User: How does a nanobody grip a site where small, nonpolar helical side chains lie beside acidic residues and a polar loop? The target is the head-to-tail stopper from an unclassified Caudoviricetes phage, possibly just one domain of it.

Target sequence: MQRNDLEADVVGAALNGDKILVLADTRDVVRPIFETIADAFQGDDGKVMDGVTIRRQNGRERIELRNGSRITFGTVRRPDSLRGLIADRVYTPDGTKVEVLRILEAVTITSPTAATLLYGIRVEA

Starting nanobody: QVQLVESGGGLVQAGGSLTLSCVASGRTFRYYTMGWFRQAPGKEREFVAAISWNGDRTNYADSVKGRFTISRDDAKNTVYLQMNSLKPEETAVYYCAATLGLWRTTTAERVKYWGQGTQVTVSS

The predicted pose of the binder on its target:
């Protein structure tokens, strides 16, 4: 899927109560994705919607909803940090290495509706 | 990707009514704030109306309050603009707009997707 479709798809999954992991190749790619998704839960004045908590701590970005959903963010370059996570939906870049995809299978193994979704990226030379 | 297609424009006499429709493609339409903008010849594109993702909030330009009504039908992926008591100065191309966010008071720079526009002409 395209990156624009990514952010909207994540918002919809969160409203459905899913536990979501969003991965990118680097911090420079994941940070804007987080900011766009976080912005979707804020009004024009910057106030966060009722029932939503946005944690902006660098390297620990997180969005939590009262319905039990959470959105966590990471990179594919730190695979050890992914071990032990639990998610219903994982979004990871096209070309994610097999070693990482196997970890993501474990991340999603306990969810009956689990999905790992690949998304297209643009890499600046 | 979201694609937006407007319809329902045309020629109408002053004081008349017209309903615009905007059909959206894409399975994520429901999670957007939807709105309408318009652009008269020689003028900048201006905000007309917006409706939240679930329809619980609306916002209107002051010039159209009480005469225009925005609504949405998520089953049909369609947004409507009911325009009553039309005035000649409301002659413009009307654009459907989608902004990512559950509720936005929408400005043109926040719009993610634009429709192609539909012409509304109000004759005196």
């Amino acid at each position: 899927m395209q990156r624009n479709d990514l952010e909207a798809d994540v918002v919809g999954a969160a409203l459905n109560g899913d536990k979501i992991l969003v991965l990118a190749d680097t911090r420079d790619v994941v940070r804007p994705i987080f900011e766009t998704i976080a912005d979707a839960f804020q009004g024009d004045d910057g106030k966060v919607m009722d029932g939503v908590t946005i944690r902006r701590q660098n390297g620990r970005e997180r969005i939590e909803l009262r319905n039990g959903s959470r959105i966590t963010f990471g990179t594919v370059r730190r695979p050890d940090s992914l071990r032990g996570l639990i998610a219903d939906r994982v979004y990871t870049p096209d070309g994610t290495k097999v070693e990482v995809l196997r970890i993501l299978e474990a991340v999603t193994i306990t969810s009956p509706t689990a999905a790992t979704l690949l998304y297209g990226i643009r890499v600046e030379a | 990707q979201v694609q937006l297609v407007e319809s329902g424009g045309g020629l109408v006499q002053a004081g008349g009514s017209l309903t615009l429709s905007c059909v959206a493609s894409g399975r994520t339409f429901r999670y957007y704030t939807m709105g309408w903008f318009r652009q008269a010849p020689g003028k900048e594109r201006e905000f007309v109306a917006a409706i939240s993702w679930n329809g619980d909030r609306t916002n209107y330009a002051d010039s159209v309050k009480g005469r225009f009504t925005i609504s949405r039908d998520d089953a049909k992926n369609t947004v409507y603009l009911q325009m009553n008591s039309l005035k000649p100065e409301e002659t413009a191309v009307y654009y459907c707009a989608a902004t990512l966010g559950l509720w936005r008071t929408t400005t043109a720079e926040r719009v993610k997707y634009w429709g192609q526009g539909t012409q509304v002409t109000v004759s005196s």

Model: It has to cover nonpolar surface while giving partners to the charges and backbone groups it shields from water. Every structure and binding effect here is computed, not measured. Numbering runs sequentially along each chain, not by an antibody scheme.

At the start, the nanobody's CDR1 lies along the target helix carrying A8, G12 and L15, and CDR2 also touches L15. CDR3 reaches across to the target's D39, A40 and F41 and the loop containing Q42 and D44. Each trial makes one mutation in the baseline, the best nanobody so far.

User: What does Y31V, in CDR1, do to affinity for the target?

Model: It raises predicted affinity greatly. Tyrosine rests against the target's G12 and L15, whereas valine settles onto A8 and V11. Binder R30 also gains a hydrogen bond to target N16, and binder K112 one to the backbone of target N4. The compact side chain may let the nanobody sit more snugly against this helix. Y31V enters the baseline.

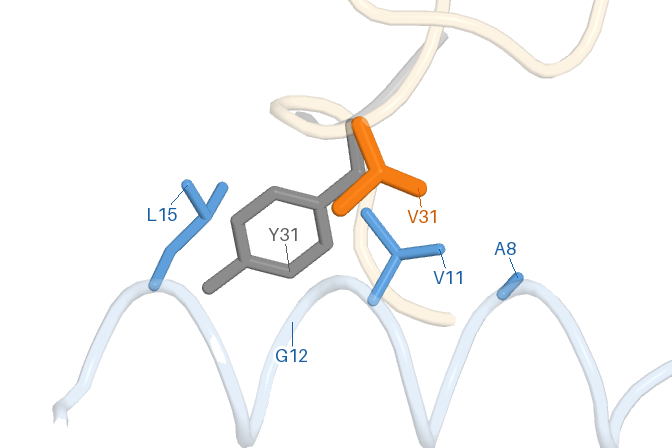
Y31V beside target A8, V11, G12 and L15, with the old side chain gray, the new one orange and target residues blue. In every panel, a dashed line is a polar contact in that particular model; the text goes by what most predictions agree on, which may be fewer bonds.

User: What's the binding verdict on G101N, in CDR3?

Model: Unfavorable: predicted binding is weaker. Glycine only grazes target A40. Asparagine lies against it and hydrogen-bonds to the backbone of target D39 and Q42, while neighboring binder residues gain contacts with target V11 and Q42. Those additions don't explain the decline, though the loop may depend on glycine's flexibility.

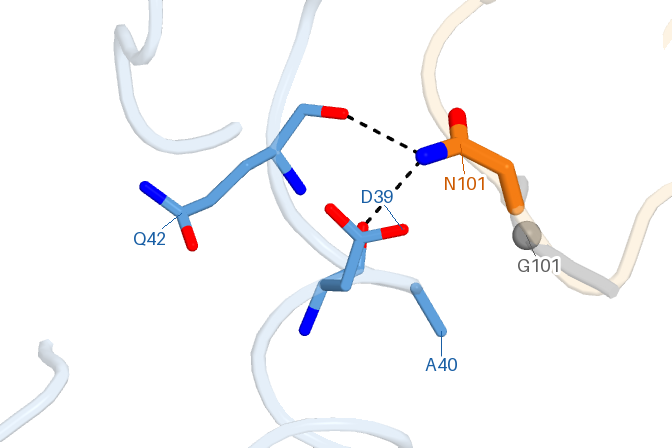
G101N with target D39, A40 and Q42.

User: Predict the consequence of T99I for target engagement.

Model: Probably much weaker engagement. This CDR3 threonine has no consistent contact with the target, yet with isoleucine the model finds no reliable way to dock the nanobody. Contacts can't account for that; threonine may help hold the loop in shape.

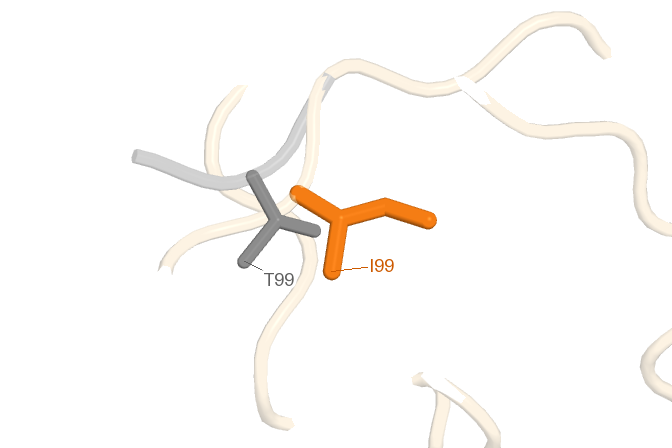
T99I overlaid on the baseline's pose, with no target residue near enough to draw.

User: How does G101Y affect affinity?

Model: It sharply reduces predicted affinity. Where glycine scarcely meets target A40, tyrosine presses against both D39 and A40. Binder L100 picks up target V11, and binder W103 picks up Q42 and G43. Accommodating the ring may distort CDR3 at a cost the extra contact can't repay.

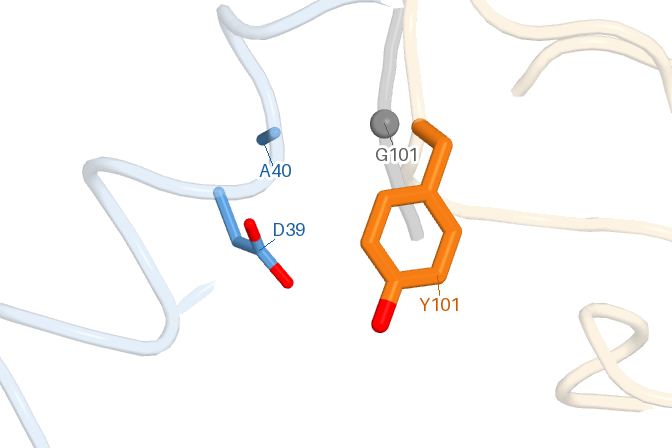
G101Y with target D39 and A40.

User: What's the verdict on R104K, also in CDR3?

Model: Favorable: binding is predicted to be stronger. The baseline's arginine leans on target D39, forms a salt bridge with it and hydrogen-bonds to the Q42 backbone. Lysine keeps all of that and adds a hydrogen bond to the D39 backbone. Its compact charged tip may fit better among the carbonyls where this helix ends. R104K joins Y31V in the baseline.

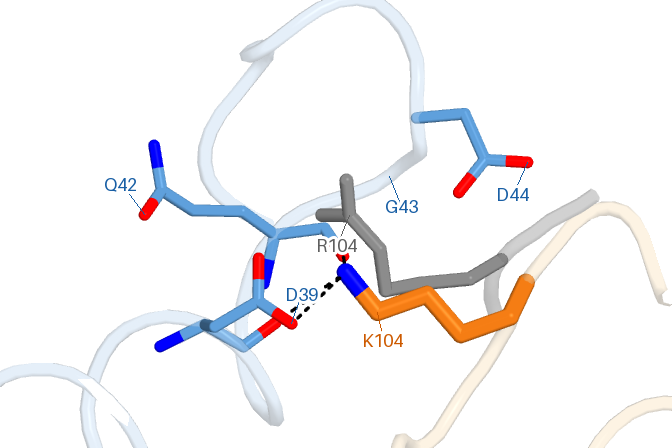
R104K with target D39, Q42, G43 and D44.

User: What would you predict for G101S?

Model: Probably weaker engagement. Serine brushes target A40 and Q42, hardly more than glycine does. Binder L102 and W103 gain contacts, but binder K104 loses its hydrogen bond to the target's D39 backbone. Even a small side chain here appears to disturb the loop, so glycine stays.

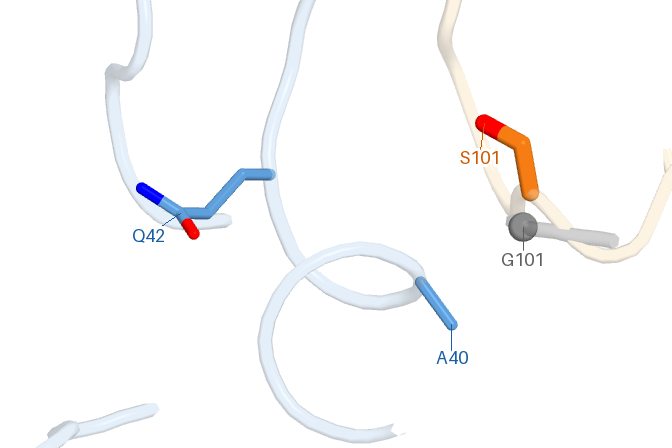
G101S with target A40 and Q42.

User: What does Y32I, in CDR1, do to affinity?

Model: It lowers predicted affinity substantially. Tyrosine covers target A8, while isoleucine keeps no steady hold on the target, and binder R30 loses contact with target L15. An alanine protrudes very little, so reaching it from this position may take a long, flat ring.

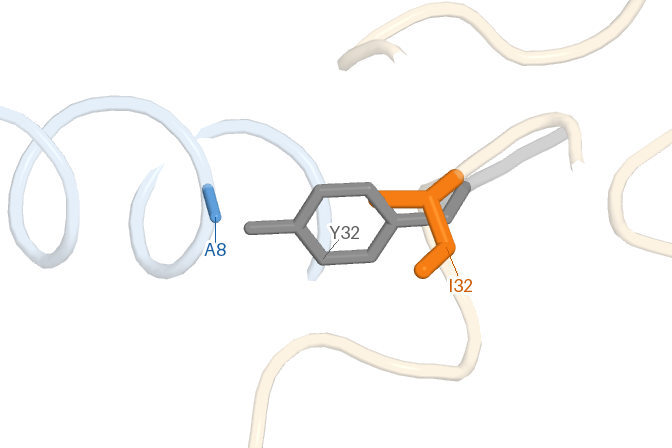
Y32I with target A8.

User: How does the verdict fall for K104Q?

Model: Unfavorable: the prediction is weaker binding. Lysine's salt bridge and packing with target D39 disappear, as do its hydrogen bonds to the D39 and Q42 backbone. Neutral glutamine merely skims target G43 and D44. Binder R110 gains a salt bridge to D39, but that apparently can't replace a positive charge at 104.

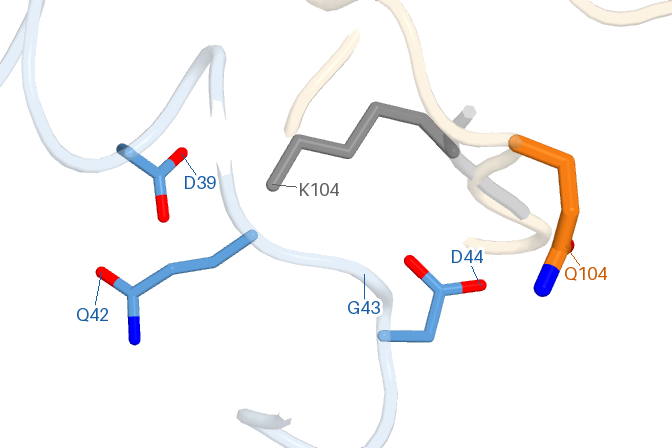
K104Q with target D39, Q42, G43 and D44.

User: And the consequence of K104N for engagement?

Model: Probably far weaker engagement. Asparagine likewise gives up lysine's bonds to target D39 and Q42 and only grazes G43 and D44. The backbone hydrogen bond to target D44 shifts from binder T105 to T106, suggesting a rearranged loop, and binder L100 and L102 gain contacts with target A40 and V11. Being shorter than glutamine as well as uncharged may explain the larger loss.

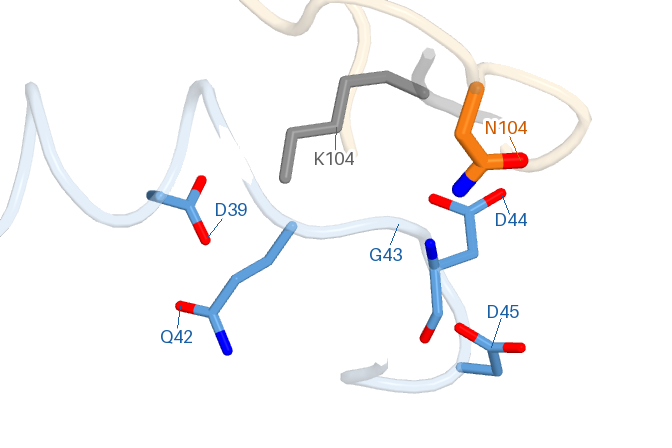
K104N with target D39, Q42, G43, D44 and D45.

User: What happens to affinity with W53E, in CDR2?

Model: Predicted affinity falls steeply. Tryptophan lies against target L15, and with glutamate no convincing complex emerges. The likely cause is that a broad nonpolar cover gives way to a carboxylate, which is costly to strip of water beside a leucine.

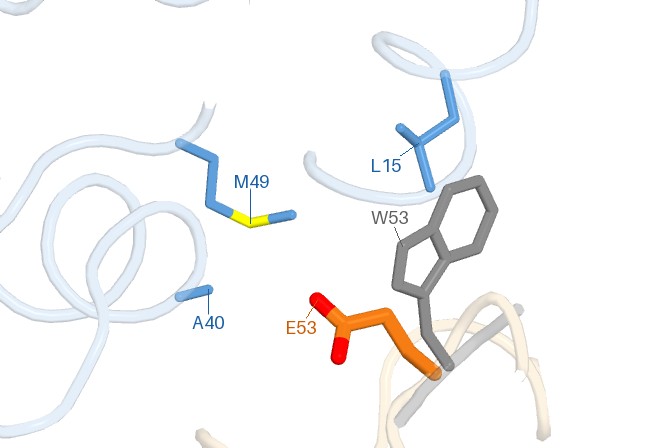
W53E overlaid on the baseline's pose, with target L15, A40 and M49.

User: What's the binding verdict on R110I, in CDR3?

Model: Unfavorable: weaker binding is expected. Arginine forms a salt bridge with target D44, which isoleucine hardly reaches. A short hydrocarbon offers an aspartate no charge partner, so the lost pairing is the probable reason.

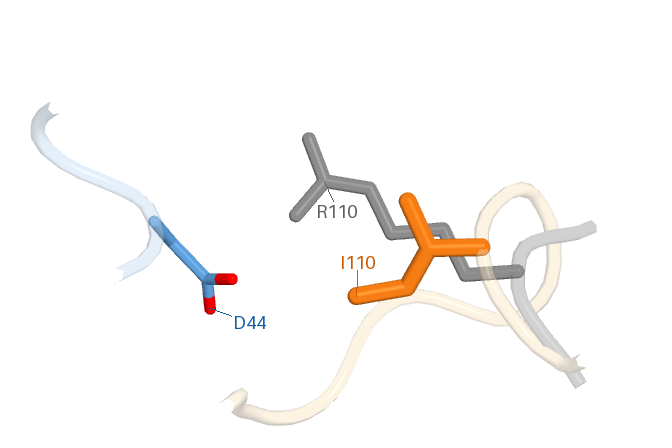
R110I with target D44.

User: Predict what Y32V does to engagement.

Model: It probably weakens it greatly. Like isoleucine, valine loses tyrosine's contact with target A8, and binder R30 again comes away from target L15. Nonpolar character alone seems insufficient here, since neither branched side chain reproduces the ring's reach and shape.

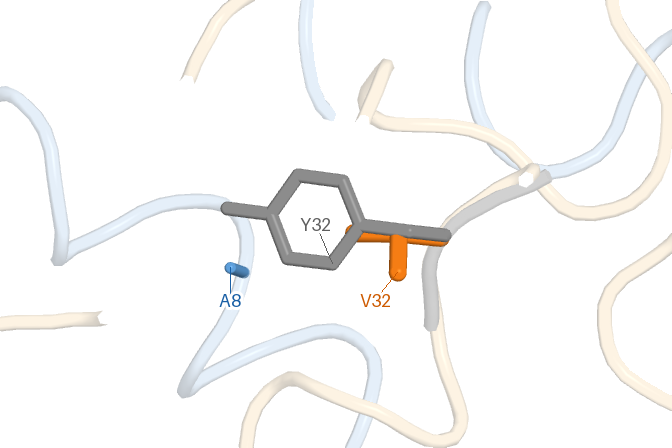
Y32V with target A8.

User: What does V31K do to affinity?

Model: It reduces predicted affinity markedly. Valine nestles against target A8 and V11, but the lysine variant has no dependable docked arrangement. Although target D5 and D9 are nearby, this position faces a nonpolar patch that probably suits a long, charged side chain poorly.

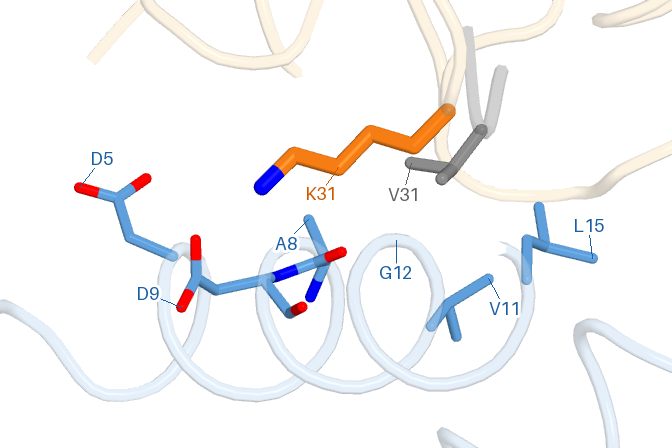
V31K with target D5, A8, D9, V11, G12 and L15.

User: What's the verdict on L102D, in CDR3?

Model: Unfavorable: predicted binding is far weaker. Leucine sits among target L15, F41 and M49, and its backbone hydrogen-bonds to the backbone of target A40. With aspartate, the model can't place the nanobody with confidence. A negative charge would presumably find no partner in that hydrophobic cluster.

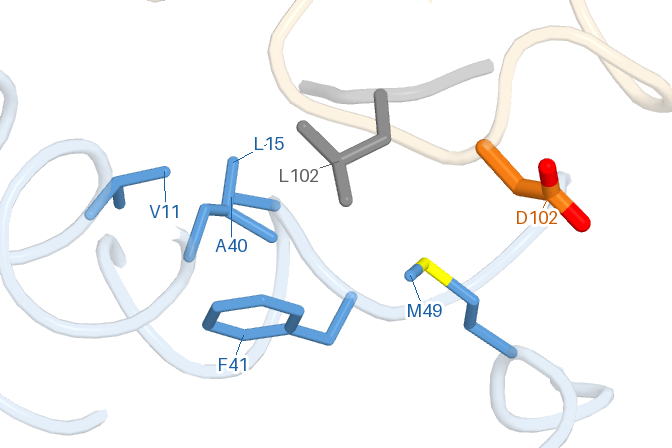
L102D with target V11, L15, A40, F41 and M49.

User: What would you predict for G101Y now that the baseline carries K104?

Model: Probably much weaker engagement, as before. Tyrosine trades glycine's faint touch on target A40 for contact with D39. Binder W103 gains target Q42, G43 and K47, while binder R30 loses target L15. Asparagine, serine and tyrosine all fare worse than glycine, suggesting that the loop needs its small size or backbone freedom.

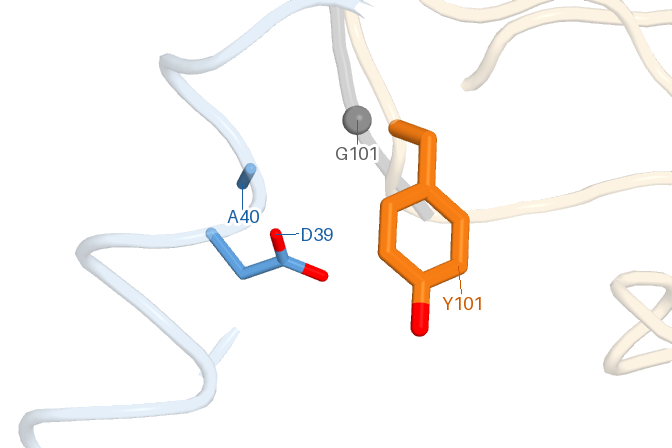
G101Y in the K104 baseline, with target D39 and A40.

User: How does T105I, in CDR3, change affinity?

Model: It lowers predicted affinity. Both residues lie against target D44 and hydrogen-bond to it through their backbone, but threonine also bonds through its hydroxyl. Isoleucine can't, which probably leaves the carboxylate less well satisfied.

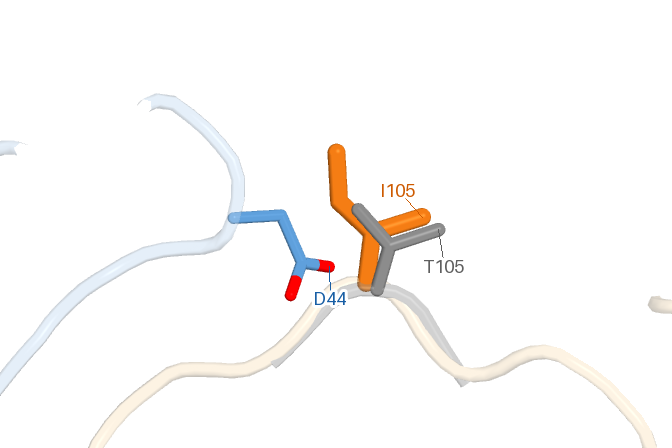
T105I with target D44.

User: What's the binding verdict on L102E?

Model: Unfavorable: binding is modelled as much weaker. Glutamate preserves the backbone hydrogen bond to target A40 but loses leucine's contacts with L15, F41 and M49. Binder W53 now meets target V11, F41 and M49, and binder R30 loses target L15. Together with the aspartate result, this suggests that the nonpolar side chain matters beyond the backbone bond.

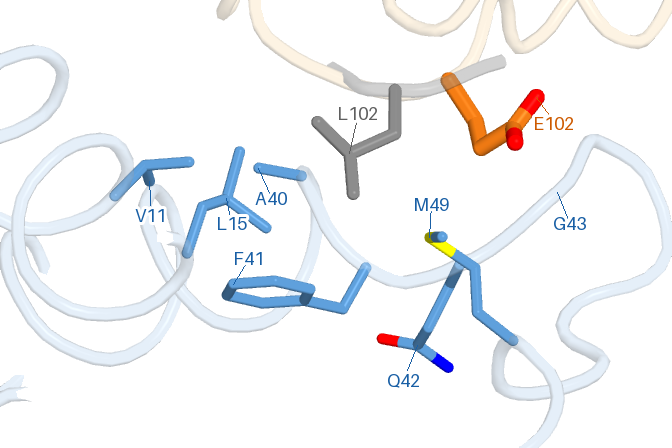
L102E with target V11, L15, A40, F41, Q42, G43 and M49.

User: Predict the consequence of R30W, in CDR1, for engagement.

Model: Probably no real change in engagement. Arginine touches target L15 and hydrogen-bonds to N16 and the G12 backbone. Tryptophan lies across the same residues without those bonds, so broader packing may offset the lost polar contacts. The baseline keeps arginine.

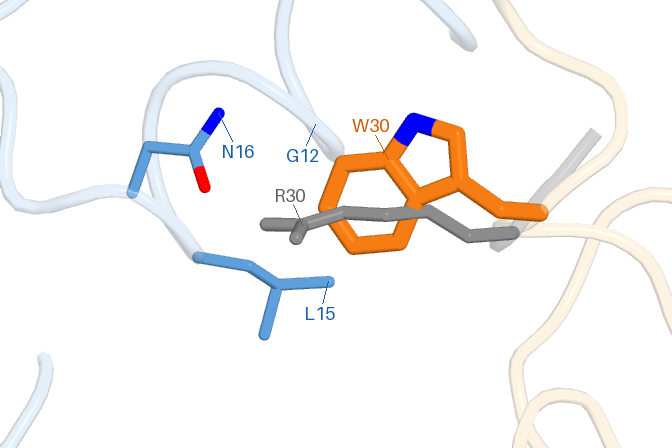
R30W with target G12, L15 and N16.

User: Which design comes out best overall?

Model: The nanobody carrying Y31V and R104K. It is predicted to bind far better than the starting design, though confidence in its modelled interface is only moderate.

Final nanobody: QVQLVESGGGLVQAGGSLTLSCVASGRTFRVYTMGWFRQAPGKEREFVAAISWNGDRTNYADSVKGRFTISRDDAKNTVYLQMNSLKPEETAVYYCAATLGLWKTTTAERVKYWGQGTQVTVSS

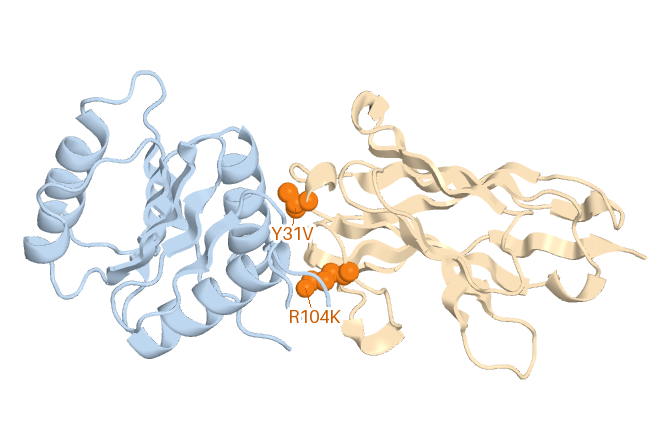
The whole final complex, with the target pale blue, the binder pale orange and the side chains that differ from the start as orange spheres.

User: So what does this target want from a binder?

Model: The predictions favor nonpolar side chains of the right shape over the helices. That means a compact valine at binder position 31 against target A8 and V11, a tyrosine at 32 reaching A8, a tryptophan at 53 over L15, and a leucine at 102 among L15, F41 and M49. Position 30 is more forgiving, accepting arginine or tryptophan.

Along the acidic edge, they favor positive charges and hydrogen-bond donors. Lysine at binder position 104 outdoes arginine in pairing with target D39 and the nearby backbone, while binder T105 and R110 supply a hydroxyl and a charge for target D44.

They also favor keeping binder T99 and G101, which make little or no contact but may shape CDR3. The changes to avoid are charges facing the nonpolar patches, smaller branched side chains at 32, added bulk at 101, and loss of the polar partners for D39 and D44. Extra contacts alone do not guarantee stronger predicted binding.